# Side-chain swaps in a minibinder against an actinomycete heme-binding protein

The target was a heme-binding protein from Actinomycetes, or possibly one domain of it.

Target sequence: MLETALALAAAAHKTATELDISVVVSVVDTHGNSVLLHRMDGAPLHSLDIAFRKAYTAASFDVDTESLTDLVQPGQALYGLAVNSGGKLIAFGGGAPVELAAGVKVGLGISGGTTAQDIQVLKAAITSYQQTAGSLAPEIGT

Starting minibinder sequence: SAEYRRRMAAAAEFIAFLDRLAPRFSEVELRILKAAVRLAAESGVLDPETRNIMVSIFYFNVGDEDDRRRFERHLEDLV

This is the structural model for those sequences.
Amino acid sequence: MLETALALAAAAHKTATELDISVVVSVVDTHGNSVLLHRMDGAPLHSLDIAFRKAYTAASFDVDTESLTDLVQPGQALYGLAVNSGGKLIAFGGGAPVELAAGVKVGLGISGGTTAQDIQVLKAAITSYQQTAGSLAPEIGT
Amino acid sequence: SAEYRRRMAAAAEFIAFLDRLAPRFSEVELRILKAAVRLAAESGVLDPETRNIMVSIFYFNVGDEDDRRRFERHLEDLV
Repeated sequence: MLETALALAAAAHKTATELDISVVVSVVDTHGNSVLLHRMDGAPLHSLDIAFRKAYTAASFDVDTESLTDLVQPGQALYGLAVNSGGKLIAFGGGAPVELAAGVKVGLGISGGTTAQDIQVLKAAITSYQQTAGSLAPEIGT
Repeated sequence: SAEYRRRMAAAAEFIAFLDRLAPRFSEVELRILKAAVRLAAESGVLDPETRNIMVSIFYFNVGDEDDRRRFERHLEDLV
């Protein structure tokens, strides 16, 4: 698990450097335990918490955090979530589940740029892992 | 352990129940519900925050009282 988390973080740092941003990378297991928390020099202090919450949300609920944005809107099922949840969940992009070997899953969270940049770093890290793991079509949510 | 196997069996039944109601949920909502069931079965704990999320999604989408009672029974059996 840690070796894979280090590979994900390395790929994320590379893409963040290419975008000229500094990010925090968080990897969380499906029990809610932090596997890795890396802060690039210059990454905002608040990104430590946000990256963890993105990874935690993705690991806990097996969804991209971007997909939660609609559910927290007025008239949707989770509209009261931020008030009722104690603030652990994030409902905007930058978190995703990553399926590792043997069906093991983790949550990956990126925070430090704009939401679009955080998503770009996230997707690049997942793509890099998928290419090096020898699996080109990972099962997502099935 | 026997308790772990019991929780995993209860989770499988709960997931089958949710799958029978799949048209009532969005894909994302159904993934959240199933992930929450697996999380509780693995850990042996259904924390209040996770329970509130599951109840919010289920009751928002499902009004039938028999289905709501089944949902509550599944929650009780899970942990």

All structures and effects on binding described here, however plausible, were computed rather than measured.

## Round 1: V28Y and F60L

Together, V28Y and F60L were predicted to diminish binding greatly. V28, in binder helix 2, had rested against target S67, while F60, in helix 3, had covered the target loop of G75, Q76 and A77. The variant could not be placed reliably on the target, so neither swap could be singled out. The starting design remained the running best.

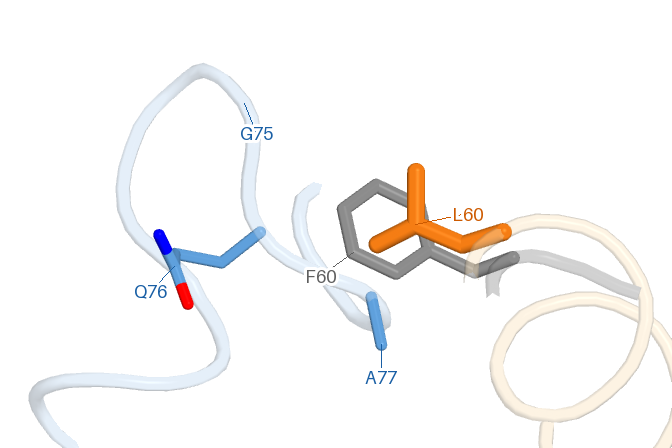
F60L beside target G75, Q76 and A77, with the old side chain in gray, the new one in orange and target residues in blue. In every panel, a dashed line is a polar contact in that particular model; the text goes by what most predictions agree on, which may be fewer bonds.

## Round 2: E49Y

E49Y left the expected affinity essentially unchanged and was not kept. The glutamate in binder helix 3 had touched target S85 and formed a hydrogen bond with it, whereas tyrosine lay against target N84 and G87. Either the bond contributed little or the new packing compensated for it.

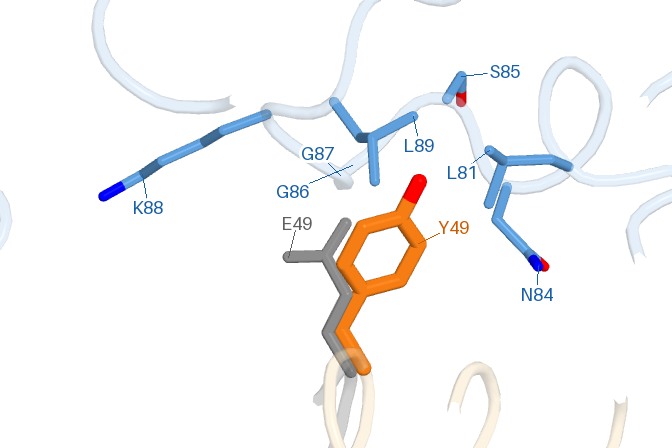
E49Y with target N84, S85, G86 and G87.

## Round 3: R31L and I53T

Combining R31L with I53T brought a large predicted loss, and both were discarded. R31, in binder helix 2, had formed a salt bridge with target D62 and a hydrogen bond to its backbone. I53, in helix 3, had nestled among target F61, L78, L81 and L89. No dependable complex emerged, but either swap could have been costly: leucine cannot make arginine's polar bonds, and threonine offers a hydrophobic patch less nonpolar surface.

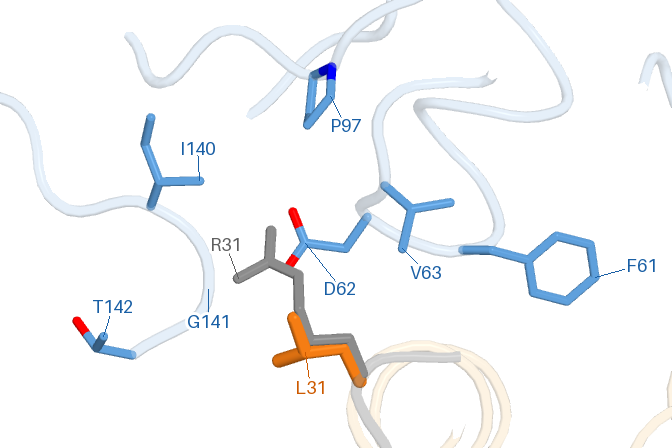
R31L, overlaid on the earlier design's pose, near target F61, D62 and V63.

## Round 4: R31M and S56L

The variant carrying R31M and S56L was inferior by the score and was set aside. Uncharged methionine could not preserve the salt bridge to target D62, while S56, in binder helix 3, had only grazed target A77 and L78. The missing charge was a plausible cause, although the variant's uncertain placement left the leucine's role unknown.

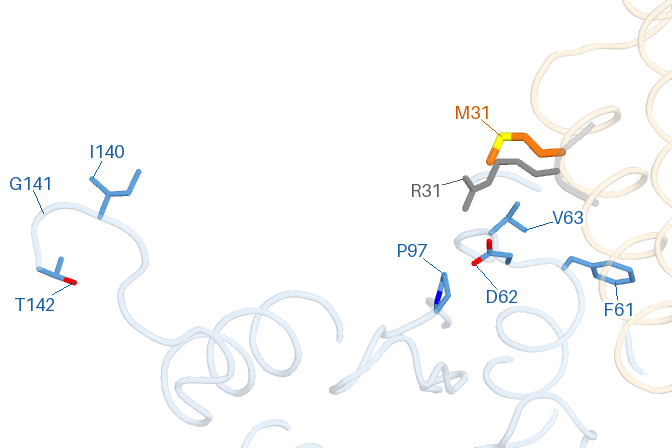
R31M alongside target F61, D62 and V63.

## Round 5: E29A and E49D

E29A with E49D was expected to reduce affinity, so the running best stood. E29, in binder helix 2, had leaned on target L71, and binder E49 had reached target S85. Both swaps shortened a side chain and may have put these partners out of reach, but the modelled complex was too uncertain to confirm this.

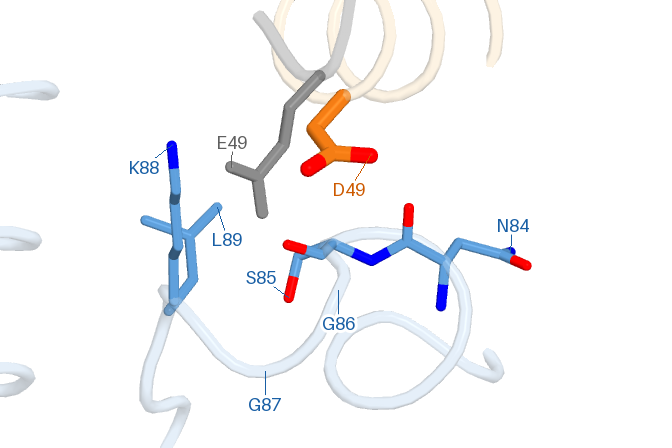
E49D near target N84, S85 and G86.

## Round 6: E49S

E49S made no appreciable difference to predicted binding and was not adopted. Serine still touched target S85 and formed a hydrogen bond to its backbone. Since binder position 49 accepted both serine and tyrosine, E29A became the likelier source of the preceding loss, though aspartate was never tested alone.

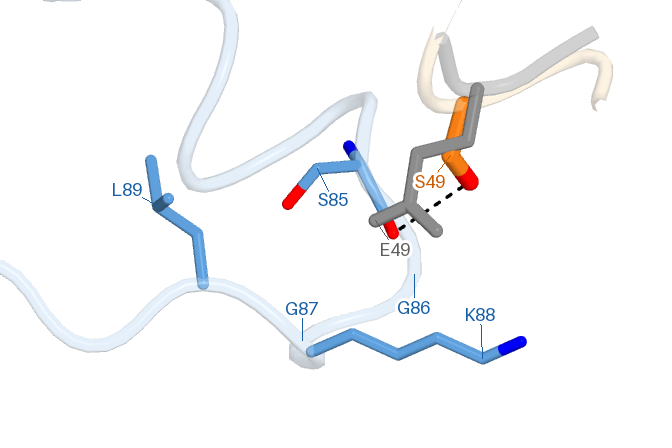
E49S beside target S85, G86 and G87.

## Round 7: I32F, A35K and S56Y

The triple swap I32F, A35K and S56Y was far inferior by the score and was dropped. In binder helix 2, I32 had contacted target F61 and V63, and A35 had also met F61. Binder S56 had sat at the edge of the interface. Three larger side chains may have crowded the surfaces apart, although no trustworthy arrangement was obtained to show it.

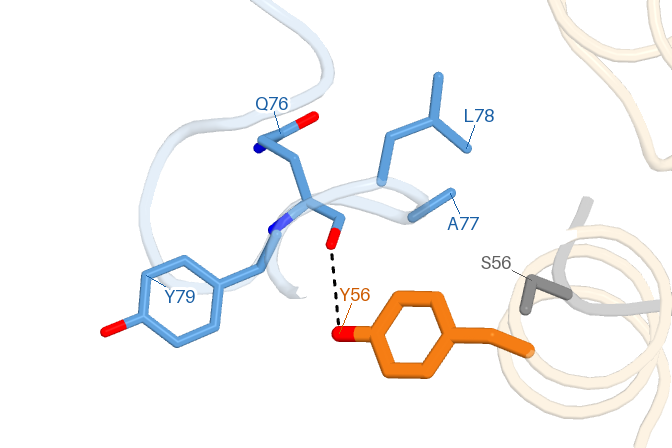
Binder S56Y with target Q76, A77, L78 and Y79.

## Round 8: E29Q, A35L and I57L

A large predicted loss followed E29Q, A35L and I57L, and none was retained. The original residues had touched target L71, F61 and L78, respectively, with I57 reaching from binder helix 3. The new contacts could not be established. As in round 7, position 35 had grown considerably, which suggested limited room beside target F61 without isolating that cause.

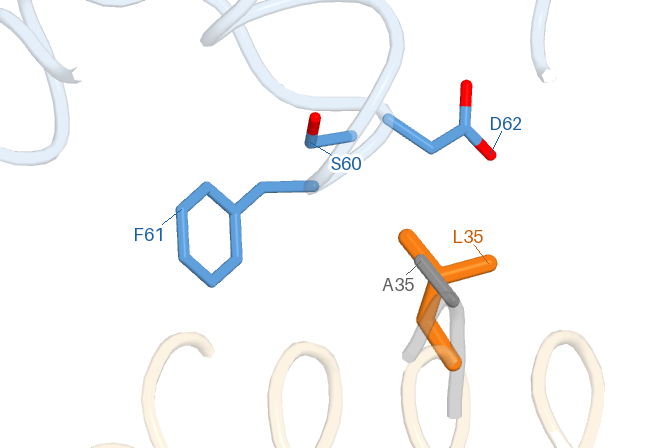
A35L next to target S60, F61 and D62.

## Round 9: A36L and S43A

A36L and S43A, both in binder helix 2, were predicted to boost binding, and the pair entered the running best. A36 had scarcely reached target S60 and F61, whereas leucine settled against F61. Binder position 43 made no lasting target contact in either form. Added hydrophobic packing on the aromatic residue was the visible explanation, but alanine's preference for helices could also have helped.

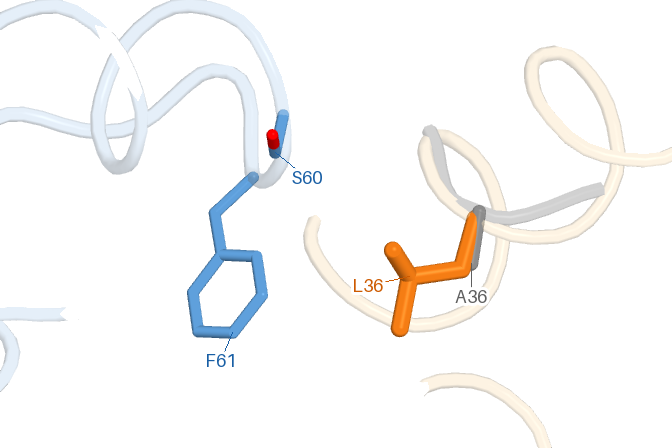
A36L with target S60 and F61.

## Round 10: F58V, F60H and E76R

With F58V, F60H and E76R added, the design was superior by the score and became the running best. Binder H60 kept the contacts with target Q76 and A77 but not G75, and binder V28 gained one with target V63. Binder positions 58, in helix 3, and 76, in helix 4, had no persistent target contact before or after. A small shift in seating was possible, but the contacts did not clearly explain the gain.

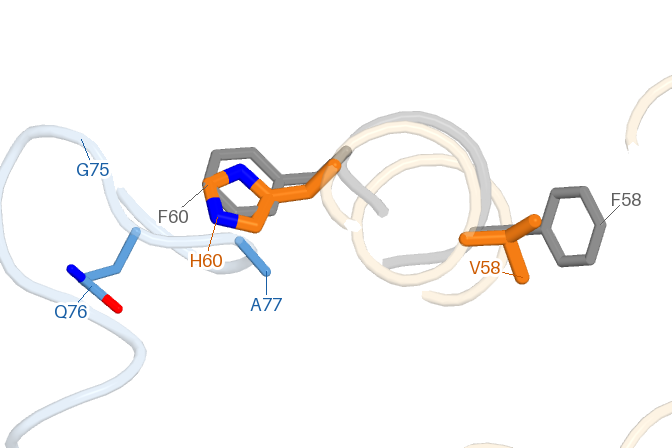
Binder F60H and F58V, shown with target G75, Q76 and A77.

## Round 11: E29S and R31Y

The pairing of E29S and R31Y was expected to reduce affinity sharply and was rejected. In the running best, binder E29 met target L71, while R31 bonded to target D62 and touched V63, close to the like charge of target K105. The variant had no reliable docking geometry. Any relief of that repulsion was apparently outweighed by losing the salt bridge, shortening residue 29, or both.

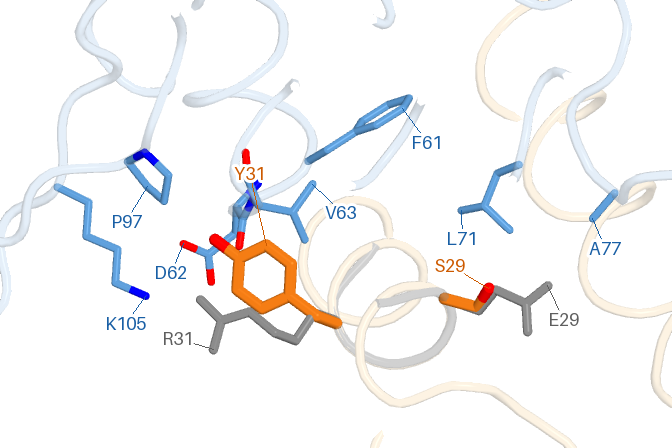
R31Y and E29S, superimposed on the earlier design's pose, with target D62, V63, L71 and K105.

## Round 12: A35S

A35S alone yielded a predicted gain and was carried forward. Serine preserved alanine's contact with target F61 and added a hydrogen bond to the backbone of target S60. Its hydroxyl probably helped by supplying a polar partner with little extra bulk, consistent with the losses of the variants bearing lysine or leucine here.

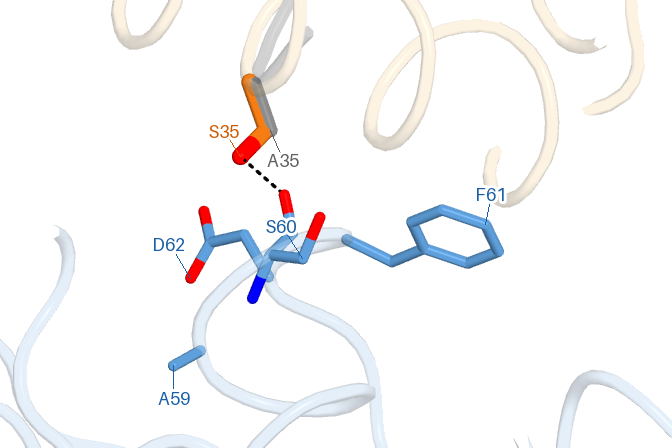
A35S near target A59, S60, F61 and D62.

## Round 13: E27A

By the score, E27A was about level with the running best, which stayed in place. Neither glutamate nor alanine at this site in binder helix 2 engaged the target consistently, which probably explained why the charge was dispensable.

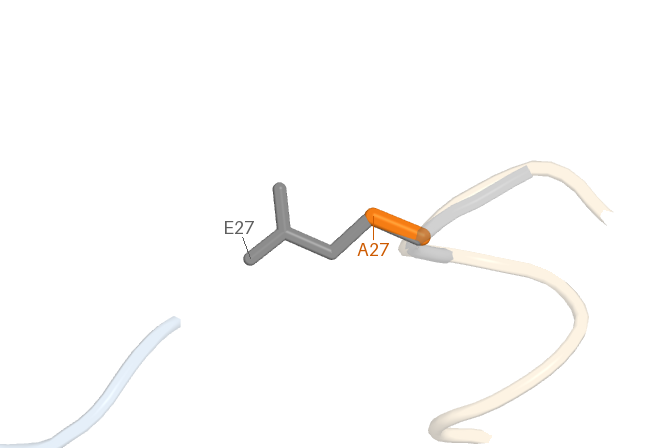
E27A, with no target residue near enough to be drawn.

## Round 14: E29D and L39R

E29D together with L39R was predicted to diminish binding substantially, and neither was kept. The shorter aspartate only brushed target L71. L39, in binder helix 2, had lain against target T30 and S60, whereas arginine formed hydrogen bonds with target Y56 and S60. These new bonds apparently failed to repay the reduced packing or the cost of drawing a charge out of water, though the two swaps could not be separated.

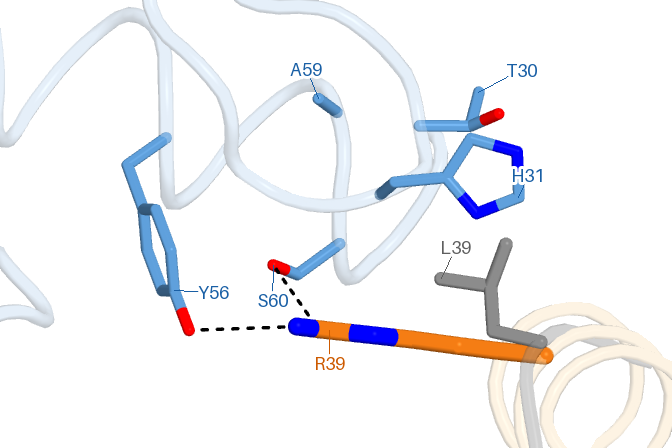
L39R among target T30, Y56 and S60.

## Round 15: E72L

E72L produced neither a clear predicted gain nor a loss, and it was left out. This position in binder helix 4 had no stable target contact with either side chain, so the added hydrophobic surface presumably found no partner there.

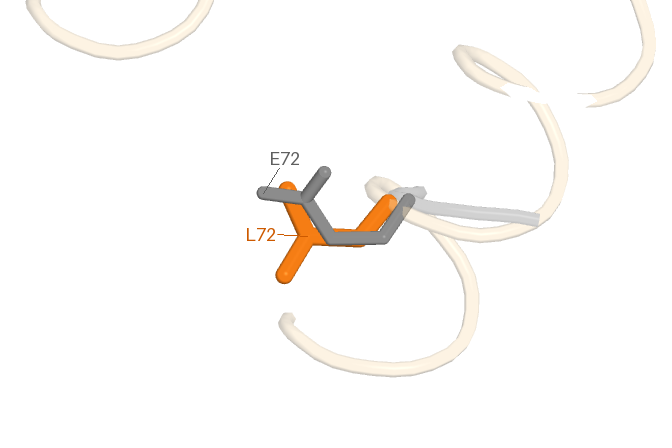
E72L, with no target residue close enough to appear.

## Round 16: L36Y

L36Y was far inferior by the score, so leucine stayed. Tyrosine touched target S60 as well as F61, and binder H60 gained a hydrogen bond to the backbone of target G75, but binder I32 lost its contact with target V63. The bulkier ring may have levered helix 2 out of position. With alanine apparently too short, leucine seemed the closest fit of the three.

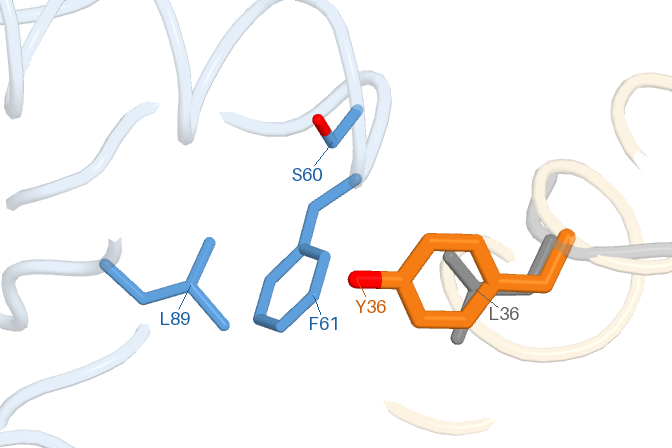
L36Y beside target S60, F61 and L89.

## The final design and what the predictions favored

The best design overall came from round 12. It carried A35S, A36L, S43A, F58V, F60H and E76R, was far superior to the start by the score, and had a confidently predicted interface.

Final sequence: SAEYRRRMAAAAEFIAFLDRLAPRFSEVELRILKSLVRLAAEAGVLDPETRNIMVSIVYHNVGDEDDRRRFERHLRDLV

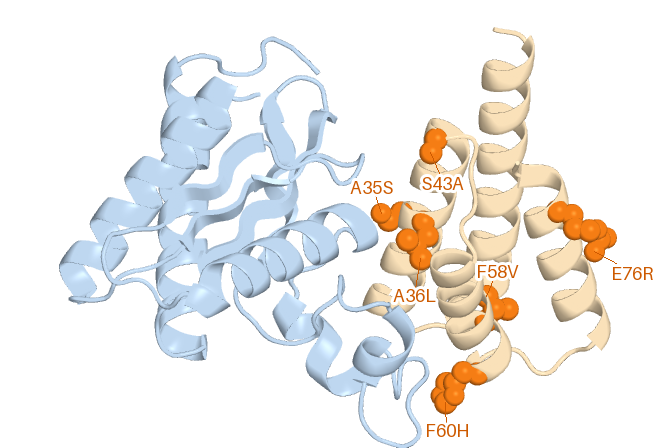
The whole final complex, with the target in pale blue, the binder in pale orange and the side chains that differ from the start as orange spheres.

The predictions favored a closely fitted, largely aliphatic surface around target F61. Binder I32, L36 and I53 gathered around that residue, with I32 also reaching target V63 and I53 reaching target L81. Binder position 35 did best with a small serine that could bond to the backbone of target S60, the only gain traced to a single swap. Around this center, binder V28 met target V63, S67 and L71, binder L39 met target T30 and S60, and binder I57 met target L78.

Among the polar residues, the favored design retained R31 to pair with target D62 and the long E29 side chain against target L71. Every replacement of either accompanied a predicted loss, though always alongside other swaps. Histidine at binder position 60 was compatible with target Q76 and A77, while binder positions 27, 49 and 72 tolerated single swaps without benefit.

The predictions most directly disfavored tyrosine at binder position 36. With less certainty, they also argued against large side chains at 35, removal of the positive charge at 31, shortening at 29, and polar or charged replacements for the hydrophobic residues at 39 and 53.